The target was an acyl carrier protein from Chloroflexota.

Target sequence: MSAVEDTVKDIVVKIVHCEREILKPEATFQDMKADSLDMVQVLVALEDEFGIEIPDEDAQKFKNFGDFVSYVEARVAEKKGNA

Starting nanobody, numbered sequentially along the chain: EVQLVESGGGVVQPGGSLRLSCAASGFLLSKTVSYWYRQAAGIERELIAAILRSGLAAYVDSVKGRFTISRDNSENTMYLQMNSLRAEDTGLYYCARRLSRRGEPLFGESYLSWGQGTLVTVSS

The two are predicted to dock like this:
Amino acid sequence: MSAVEDTVKDIVVKIVHCEREILKPEATFQDMKADSLDMVQVLVALEDEFGIEIPDEDAQKFKNFGDFVSYVEARVAEKKGNA
Amino acid sequence: EVQLVESGGGVVQPGGSLRLSCAASGFLLSKTVSYWYRQAAGIERELIAAILRSGLAAYVDSVKGRFTISRDNSENTMYLQMNSLRAEDTGLYYCARRLSRRGEPLFGESYLSWGQGTLVTVSS
Repeated sequence: MSAVEDTVKDIVVKIVHCEREILKPEATFQDMKADSLDMVQVLVALEDEFGIEIPDEDAQKFKNFGDFVSYVEARVAEKKGNA
Repeated sequence: EVQLVESGGGVVQPGGSLRLSCAASGFLLSKTVSYWYRQAAGIERELIAAILRSGLAAYVDSVKGRFTISRDNSENTMYLQMNSLRAEDTGLYYCARRLSRRGEPLFGESYLSWGQGTLVTVSS
């Protein structure tokens, strides 16, 4: 489990109030019982935590928890490569 | 300096409507996610609506279908149209934006900029 994944889990648990153990890569937003405000807050928290921007159009493509982690990992890697 | 000024609150009967305004200065609403919160007496502030940079909106279930958040970028003003008001909607309404803090964790350390709020009273 990556440091990114661990941090994303912390954020999701605190905002959505779901059990940490359900946050597997395949877990859907329905599995998390997250509503649209929860998801907005998660996205904003991810932007703040990792210093990245997540356009609405990219976020709309996320289907599960694994998509969040993969997206953030890619954006963090891209940011480090550009520094 | 960032300022948010809420207005448009008042006293209405159940089933009535109000339109709240949030005039922003010191930043562009189109460049950030903005929020409406409300606070009933003795309760913590509740997030009820958000508007994304693109203009997409999200709502808490208790107001979905009754409230509409919107933004006028030319006036740098956000609105909350409240219809079919109920006694439970009574409270102080705040607009808010996230203060940018690079690398700061969101929880516990996120700063929201608030106005003084505008009072909505729904009573018969």

All structures and rankings here were predicted by computation, and none was checked by experiment.

## Design 1: Glu104

With asparagine in place of Glu104 in the binder's CDR3 loop, the design ranked about level with the starting nanobody, which remained the working design. The glutamate had only grazed the target's Asp48 and Glu49, and asparagine made no lasting contact. Removing a negative charge near these acids brought no evident benefit.

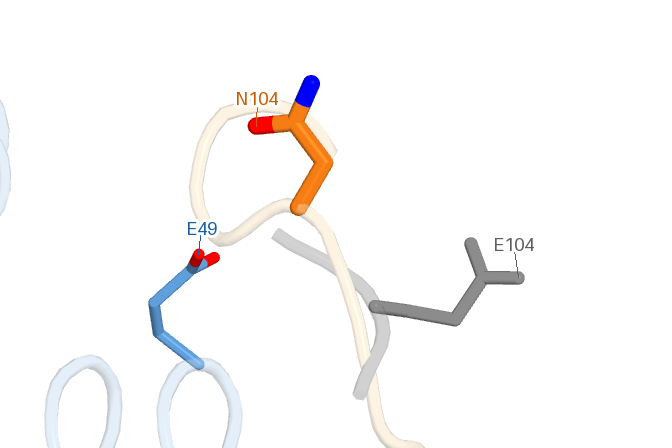
Asparagine (orange) in place of the binder's Glu104 (gray), with the target's Glu49 in blue. Throughout, dashed lines are the polar contacts of just the one model drawn; the discussion ignores those that don't recur across predictions.

## Design 2: Ala50 and Ser54

Aspartate in place of Ala50 and arginine in place of Ser54, both in CDR2, ranked far lower than the working design. Ala50 had lightly touched the target's Leu37 and Val40, while Ser54 had packed against and hydrogen-bonded to the target's Asp56. The variant could not be placed reliably. A charge beside hydrophobic residues or extra bulk at position 54 may have been responsible.

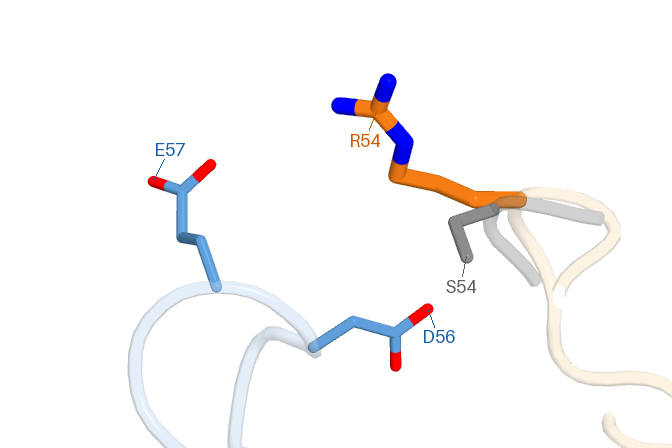
Arginine in place of Ser54, overlaid on the earlier pose, with target residues Asp56 and Glu57.

## Design 3: Ala50 and Pro105

Tyrosine in place of Ala50, together with serine in place of Pro105 in CDR3, ranked far lower. The proline had only brushed the target's Glu49, and no trustworthy complex emerged to show new contacts. The space by the target's Leu37 and Val40 may have suited only a small residue at position 50, though neither change was isolated.

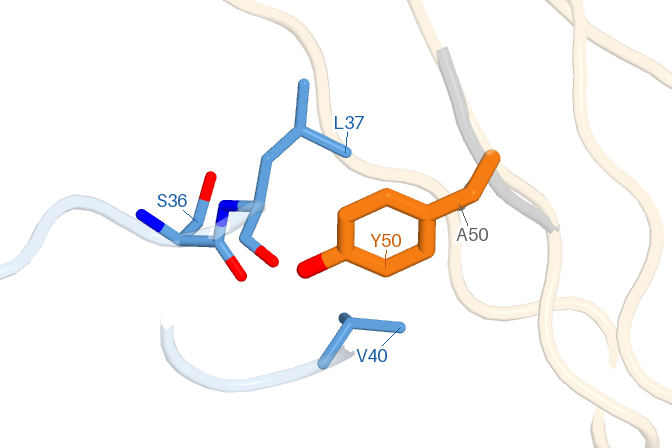
Tyrosine in place of Ala50, overlaid on the earlier pose, with target residues Ser36, Leu37 and Val40.

## Design 4: Phe107

Glutamate in place of Phe107 in CDR3 left the ranking essentially unchanged. The ring had rested against the target's Ile11, Lys14 and Ile15, whereas glutamate just reached Lys14. That aromatic packing apparently contributed little.

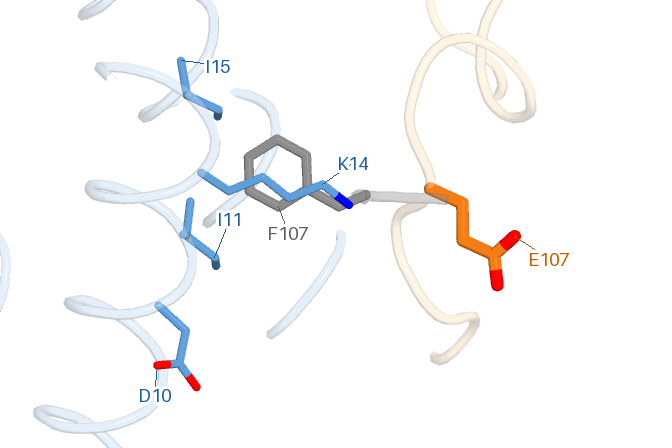
Glutamate in place of Phe107, with target residues Asp10, Ile11, Lys14 and Ile15.

## Design 5: Tyr59 and Gly103

A design with methionine in place of Tyr59 in CDR2 and arginine in place of Gly103 in CDR3 ranked alongside the working design. Methionine kept the tyrosine's faint contact with the target's Ser36 and Leu37. Glycine had skimmed the target's Asp48, but arginine found no stable partner despite its complementary charge.

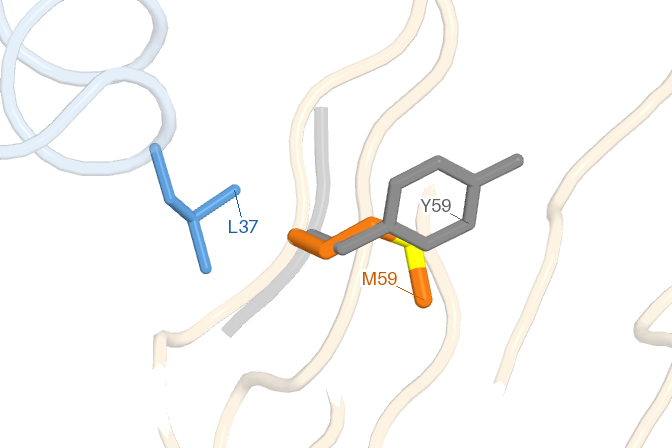
Methionine in place of Tyr59, with the target's Leu37.

## Design 6: Gly103 and Phe107

Tyrosine in place of both Gly103 and Phe107 made no real difference to the rank. Tyr103 lost the glycine's slight contact with the target's Asp48. Tyr107 still lay against the target's Ile11 and Lys14, though no longer Ile15, so one ring largely stood in for the other.

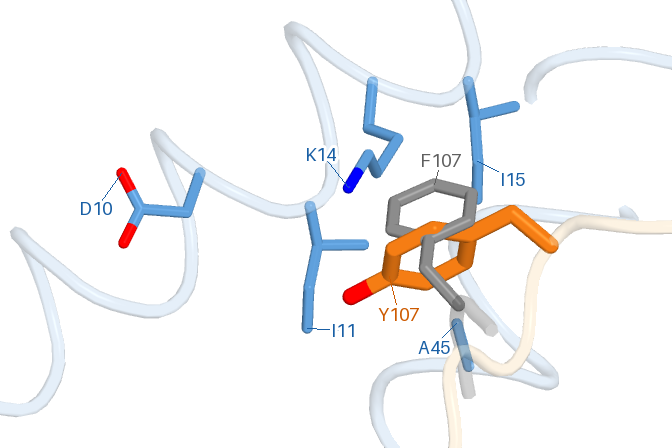
Tyrosine in place of Phe107, with target residues including Ile11, Lys14 and Ile15.

## Design 7: Tyr35 and Ser54

With isoleucine in place of Tyr35 in CDR1 and asparagine in place of Ser54, the design ranked far lower. Tyr35 had made marginal contact with the target's Val44, and Ser54 had hydrogen-bonded to the target's Asp56. The new binding geometry was too uncertain to explain the drop or assign it to either change.

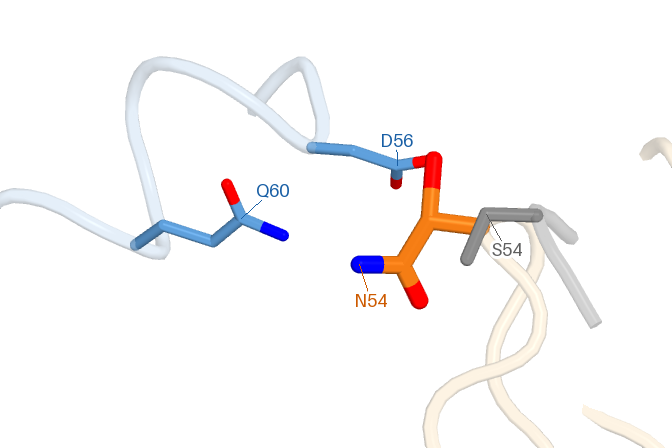
Asparagine in place of Ser54, with target residues Asp56 and Gln60.

## Design 8: Ser54 and Tyr59

Asparagine in place of Ser54, now paired with arginine in place of Tyr59, ranked lower. No dependable pose showed what became of the serine's bonds to the target's Asp56 or the tyrosine's light contact with its Ser36 and Leu37. Every design that enlarged residue 54 had fallen, suggesting limited room there, although each carried a second change.

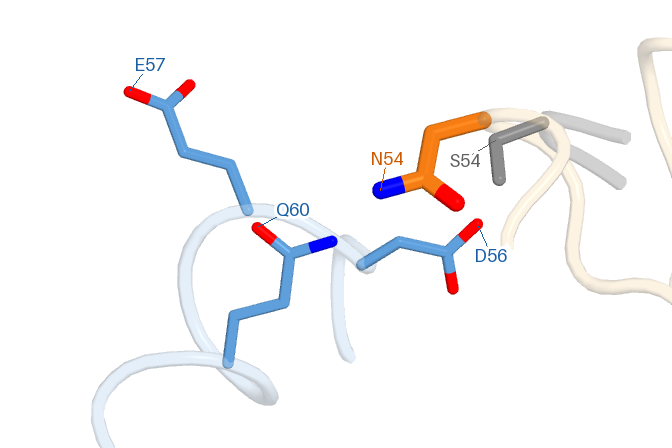
Asparagine in place of Ser54, with target residues Asp56, Glu57 and Gln60.

## Design 9: Leu106

The ranking held steady with histidine in place of Leu106 in CDR3. Leucine had packed against the target's Ala45, while the more polar histidine formed no persistent contact. This small hydrophobic contact seemed dispensable.

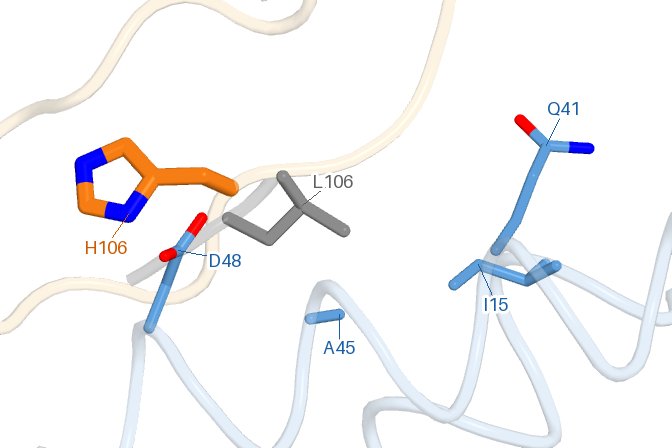
Histidine in place of Leu106, with target residues Ile15, Gln41, Ala45 and Asp48.

## Design 10: Ala58

Asparagine in place of Ala58 in CDR2 ranked on a par with the working design. Alanine had sat against the target's Ser36 and Leu37. Asparagine kept both contacts, reached the target's Val40 and hydrogen-bonded to Ser36. The cost of stripping water from its amide may have offset these additions.

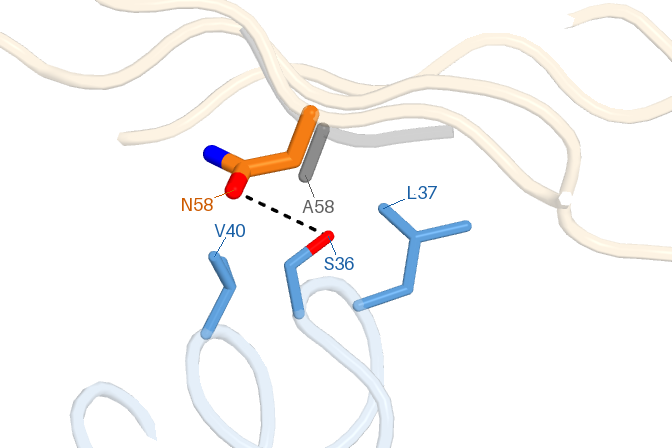
Asparagine in place of Ala58, with target residues Ser36, Leu37 and Val40.

## Design 11: Phe107 and Ser110

Asparagine in place of Phe107 and lysine in place of Ser110, both in CDR3, scarcely moved the ranking. The ring's packing against the target's Ile11, Lys14 and Ile15 disappeared, again at no apparent cost. Neither serine nor lysine at position 110 consistently engaged the target.

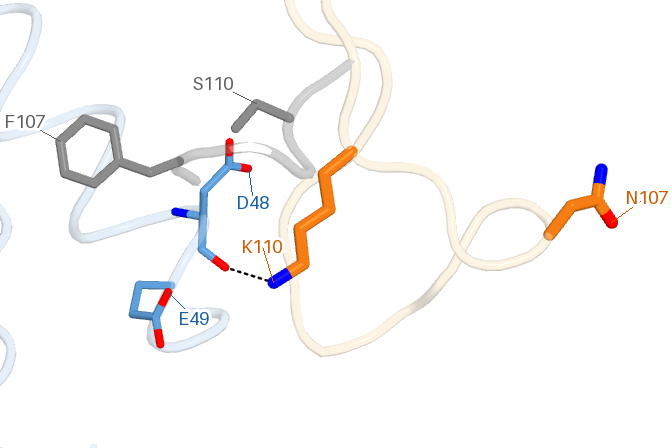
Asparagine in place of Phe107 and lysine in place of Ser110, with the old binder overlaid on the new pose and target residues Asp48 and Glu49.

## Design 12: Glu104 and Phe107

With arginine in place of Glu104 and aspartate in place of Phe107, the design ranked much as before. Neither new residue held on to the target, so the ring's packing and the glutamate's glancing contacts were both lost. A positive charge in this loop did not by itself produce a salt bridge to the acidic target.

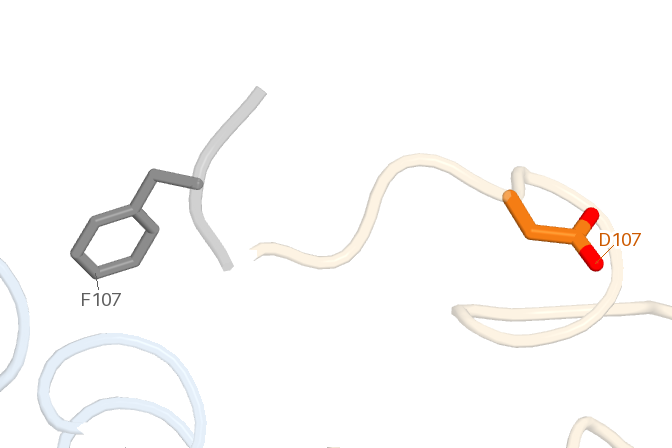
Aspartate in place of Phe107, with the old binder overlaid on the new pose and no target residue close enough to draw.

## Design 13: Glu104

Lysine in place of Glu104 also ranked about the same. Where glutamate had grazed the target's Asp48 and Glu49, lysine grazed only Glu49. The position was probably too peripheral in this pose for its charge to matter.

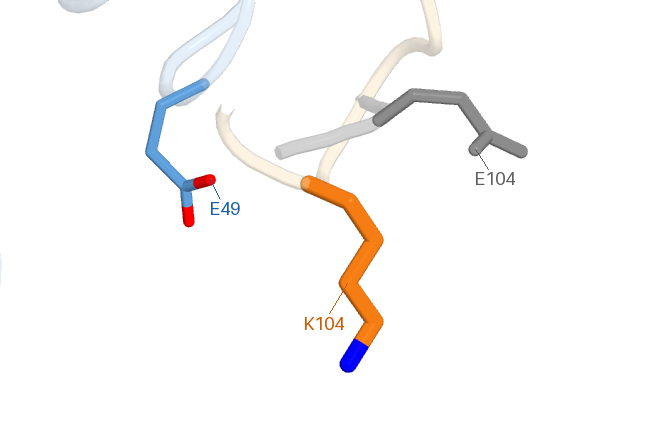
Lysine in place of Glu104, with the target's Glu49.

## Design 14: Phe107

On its own, tyrosine in place of Phe107 ranked roughly even with the working design. It kept contact with the target's Lys14 but gave up Ile11 and Ile15, and the binder's Arg98 stopped packing against the target's Asp48. Aromatic, neutral polar and acidic residues had all been tolerated at position 107.

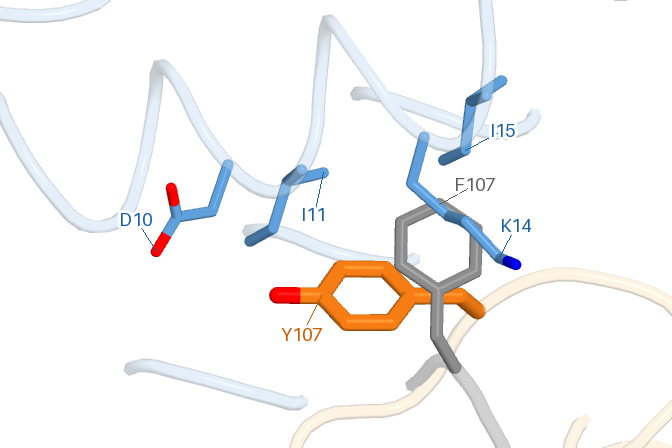
Tyrosine in place of Phe107, with target residues Asp10, Ile11, Lys14 and Ile15.

## Design 15: Pro105

Asparagine in place of Pro105 ranked neither appreciably higher nor lower. The proline's slight contact with the target's Glu49 vanished and nothing replaced it. The loop apparently did not need proline's rigidity, which lent indirect support to position 50 as the problem in design 3.

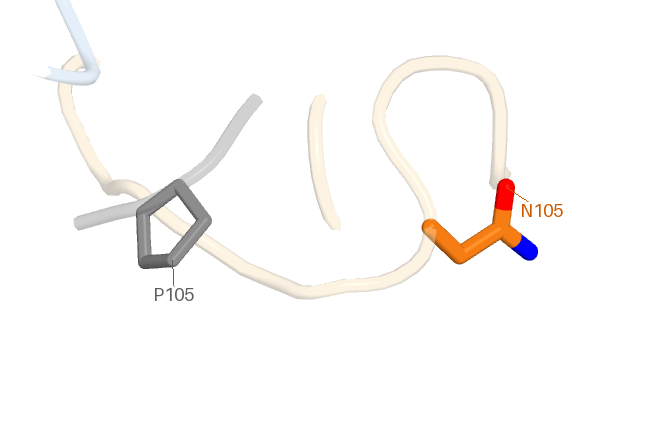
Asparagine in place of Pro105, with the old binder overlaid on the new pose and no target residue near enough to show.

## Design 16: Ser54

Glycine in place of Ser54 ranked higher, and this variant became the working design. The serine's packing and side-chain hydrogen bond with the target's Asp56 were lost, but the backbone bond remained. The backbones of the binder's Gly55 and Leu56 now bonded to that aspartate too, and the backbone of its Tyr59 bonded to the target's Ser36. Meanwhile, the binder's Arg98 lost its packing against the target's Asp48.

Glycine permits backbone angles that other residues resist, and it plausibly let CDR2 curl around the carboxylate. Removing a side chain can help its neighbours make contacts.

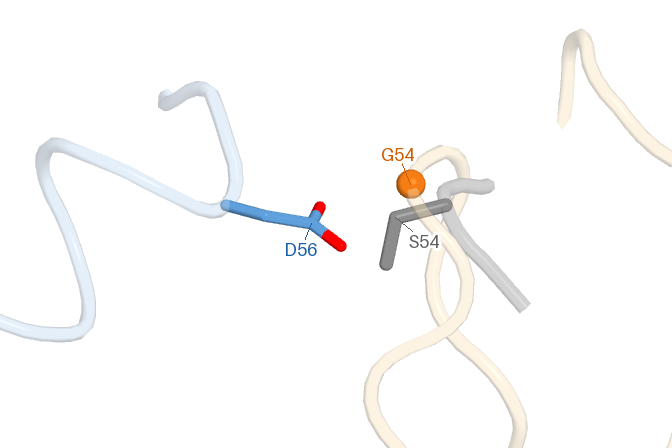
Glycine in place of Ser54, with the target's Asp56.

## Design 17: Leu52 and Ala58

Arginine in place of Leu52 and glycine in place of Ala58, both in CDR2, ranked far higher and joined Gly54 in the working design. Leucine had packed against the target's Val40 and Asp56. Arginine lay along the target's Val40 and Leu43, formed salt bridges with its Glu47 and Asp56, and hydrogen-bonded to the backbone of its Ile54. A long nonpolar stem with a charged tip seemed well matched to this hydrophobic patch bordered by acids.

Gly58 only skimmed the target's Ser36, Leu37 and Val40, giving up the alanine's firmer packing. The pose shifted: the binder's Tyr59 gained a backbone-to-backbone hydrogen bond with the target's Leu37, while Gly54 lost its bond to the target's Asp56. Removing the methyl group may have allowed a closer approach, but the shares of the two changes could not be separated here.

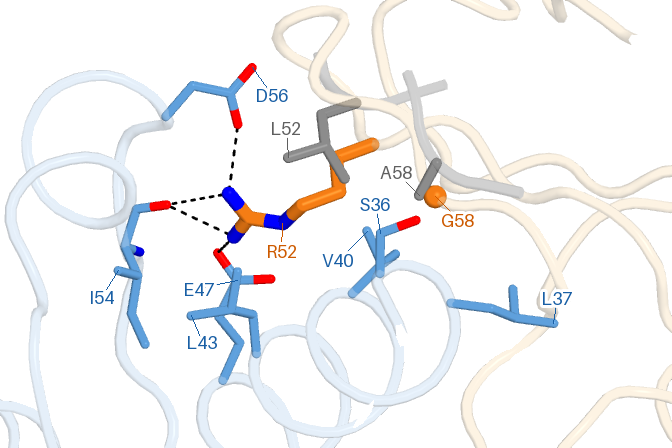
Arginine in place of Leu52 and glycine in place of Ala58, with target residues Ser36, Leu37, Val40, Leu43, Glu47, Ile54 and Asp56.

## Design 18: Arg52

Methionine in place of Arg52 ranked lower, so the working design kept arginine. Methionine preserved the packing against the target's Val40 and Leu43 but lost the salt bridges and the bond to its Ile54. The binder's Gly54 regained its backbone bond to the target's Asp56, without making up the difference. This single change suggested that arginine's charged tip added to the predicted binding beyond packing alone.

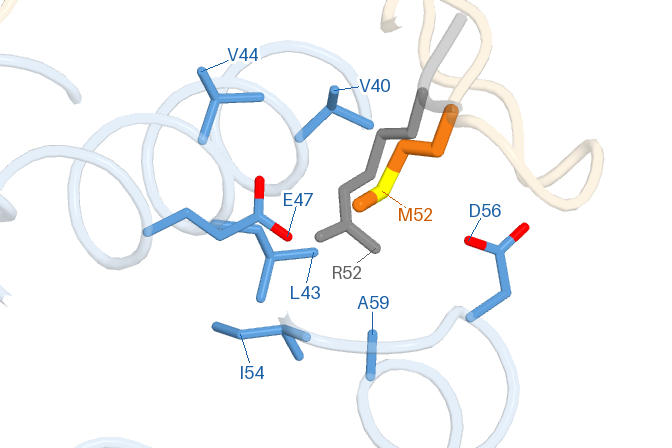
Methionine in place of Arg52, with target residues including Val40, Leu43, Glu47, Ile54 and Asp56.

## Design 19: Arg101

Lysine in place of Arg101 in CDR3 ranked about level with the working design and was not kept. Both side chains were positive and made only glancing contact with the target's Asp48, so the interface had little to gain or lose.

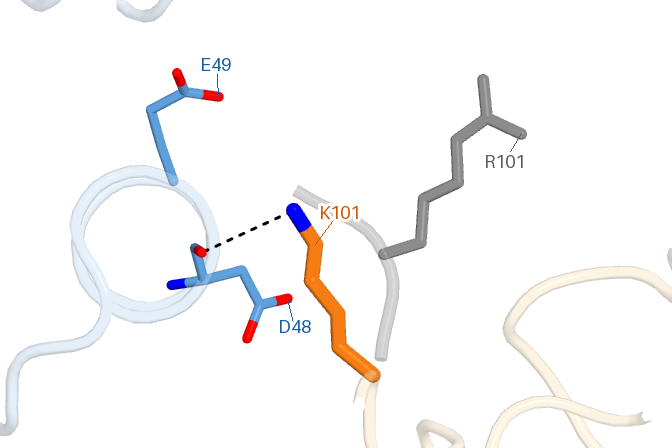
Lysine in place of Arg101, with the old binder overlaid on the new pose and target residues Asp48 and Glu49.

## The final design and what the predictions favored

Design 17 was the best overall and ranked far higher than the starting nanobody. It carried arginine in place of Leu52 and glycine in place of both Ser54 and Ala58, and its interface was predicted with moderate confidence.

Final sequence: EVQLVESGGGVVQPGGSLRLSCAASGFLLSKTVSYWYRQAAGIERELIAAIRRGGLAGYVDSVKGRFTISRDNSENTMYLQMNSLRAEDTGLYYCARRLSRRGEPLFGESYLSWGQGTLVTVSS

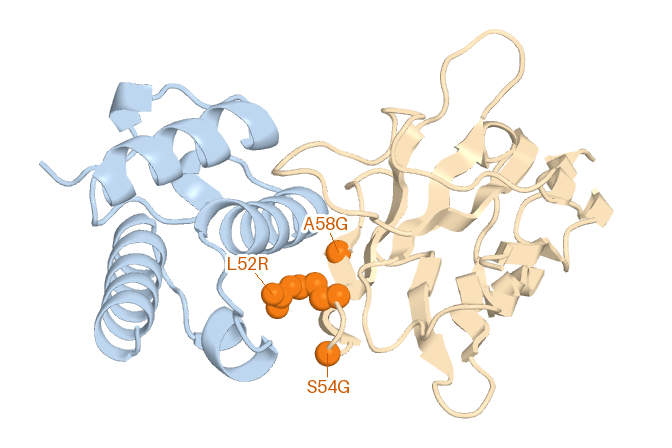
The whole final complex, with the target in pale blue, the binder in pale orange and the changes at positions 52, 54 and 58 as orange spheres.

The predictions favored a binder anchored through CDR2. Position 52 did best with a long, positive side chain that covered the target's Val40 and Leu43 while reaching its Glu47 and Asp56. Glycine was favored at 54, probably because it helped the binder's Gly55 and Leu56 offer their backbones to Asp56. Glycine at 58 accompanied backbone bonding from the binder's Tyr59 to the target's Ser36 and Leu37, but was never tested alone.

Unchanged binder residues supplied similar chemistry around this core, with Val33 against the target's Val44 and framework Leu47 against its Leu37 and Gln41. The binder's Arg53, Arg98 and Arg102 formed salt bridges with the target's Glu47, Asp48 and Glu49, respectively. The binder's Glu104 paired with the target's Lys14 in the final pose, although changes at positions 103 to 107 had brought no gain in the earlier one. Framework Asp61 lay near the target's Asp35, a possible repulsion that went untested.

The predictions argued against removing the charge at 52 and, less certainly because those changes came in pairs, against enlarging residues 50 or 54. Overall, they favored nonpolar packing on the target's helix, arginines reaching the acids beside it, and small CDR2 residues that left the backbone free to form hydrogen bonds.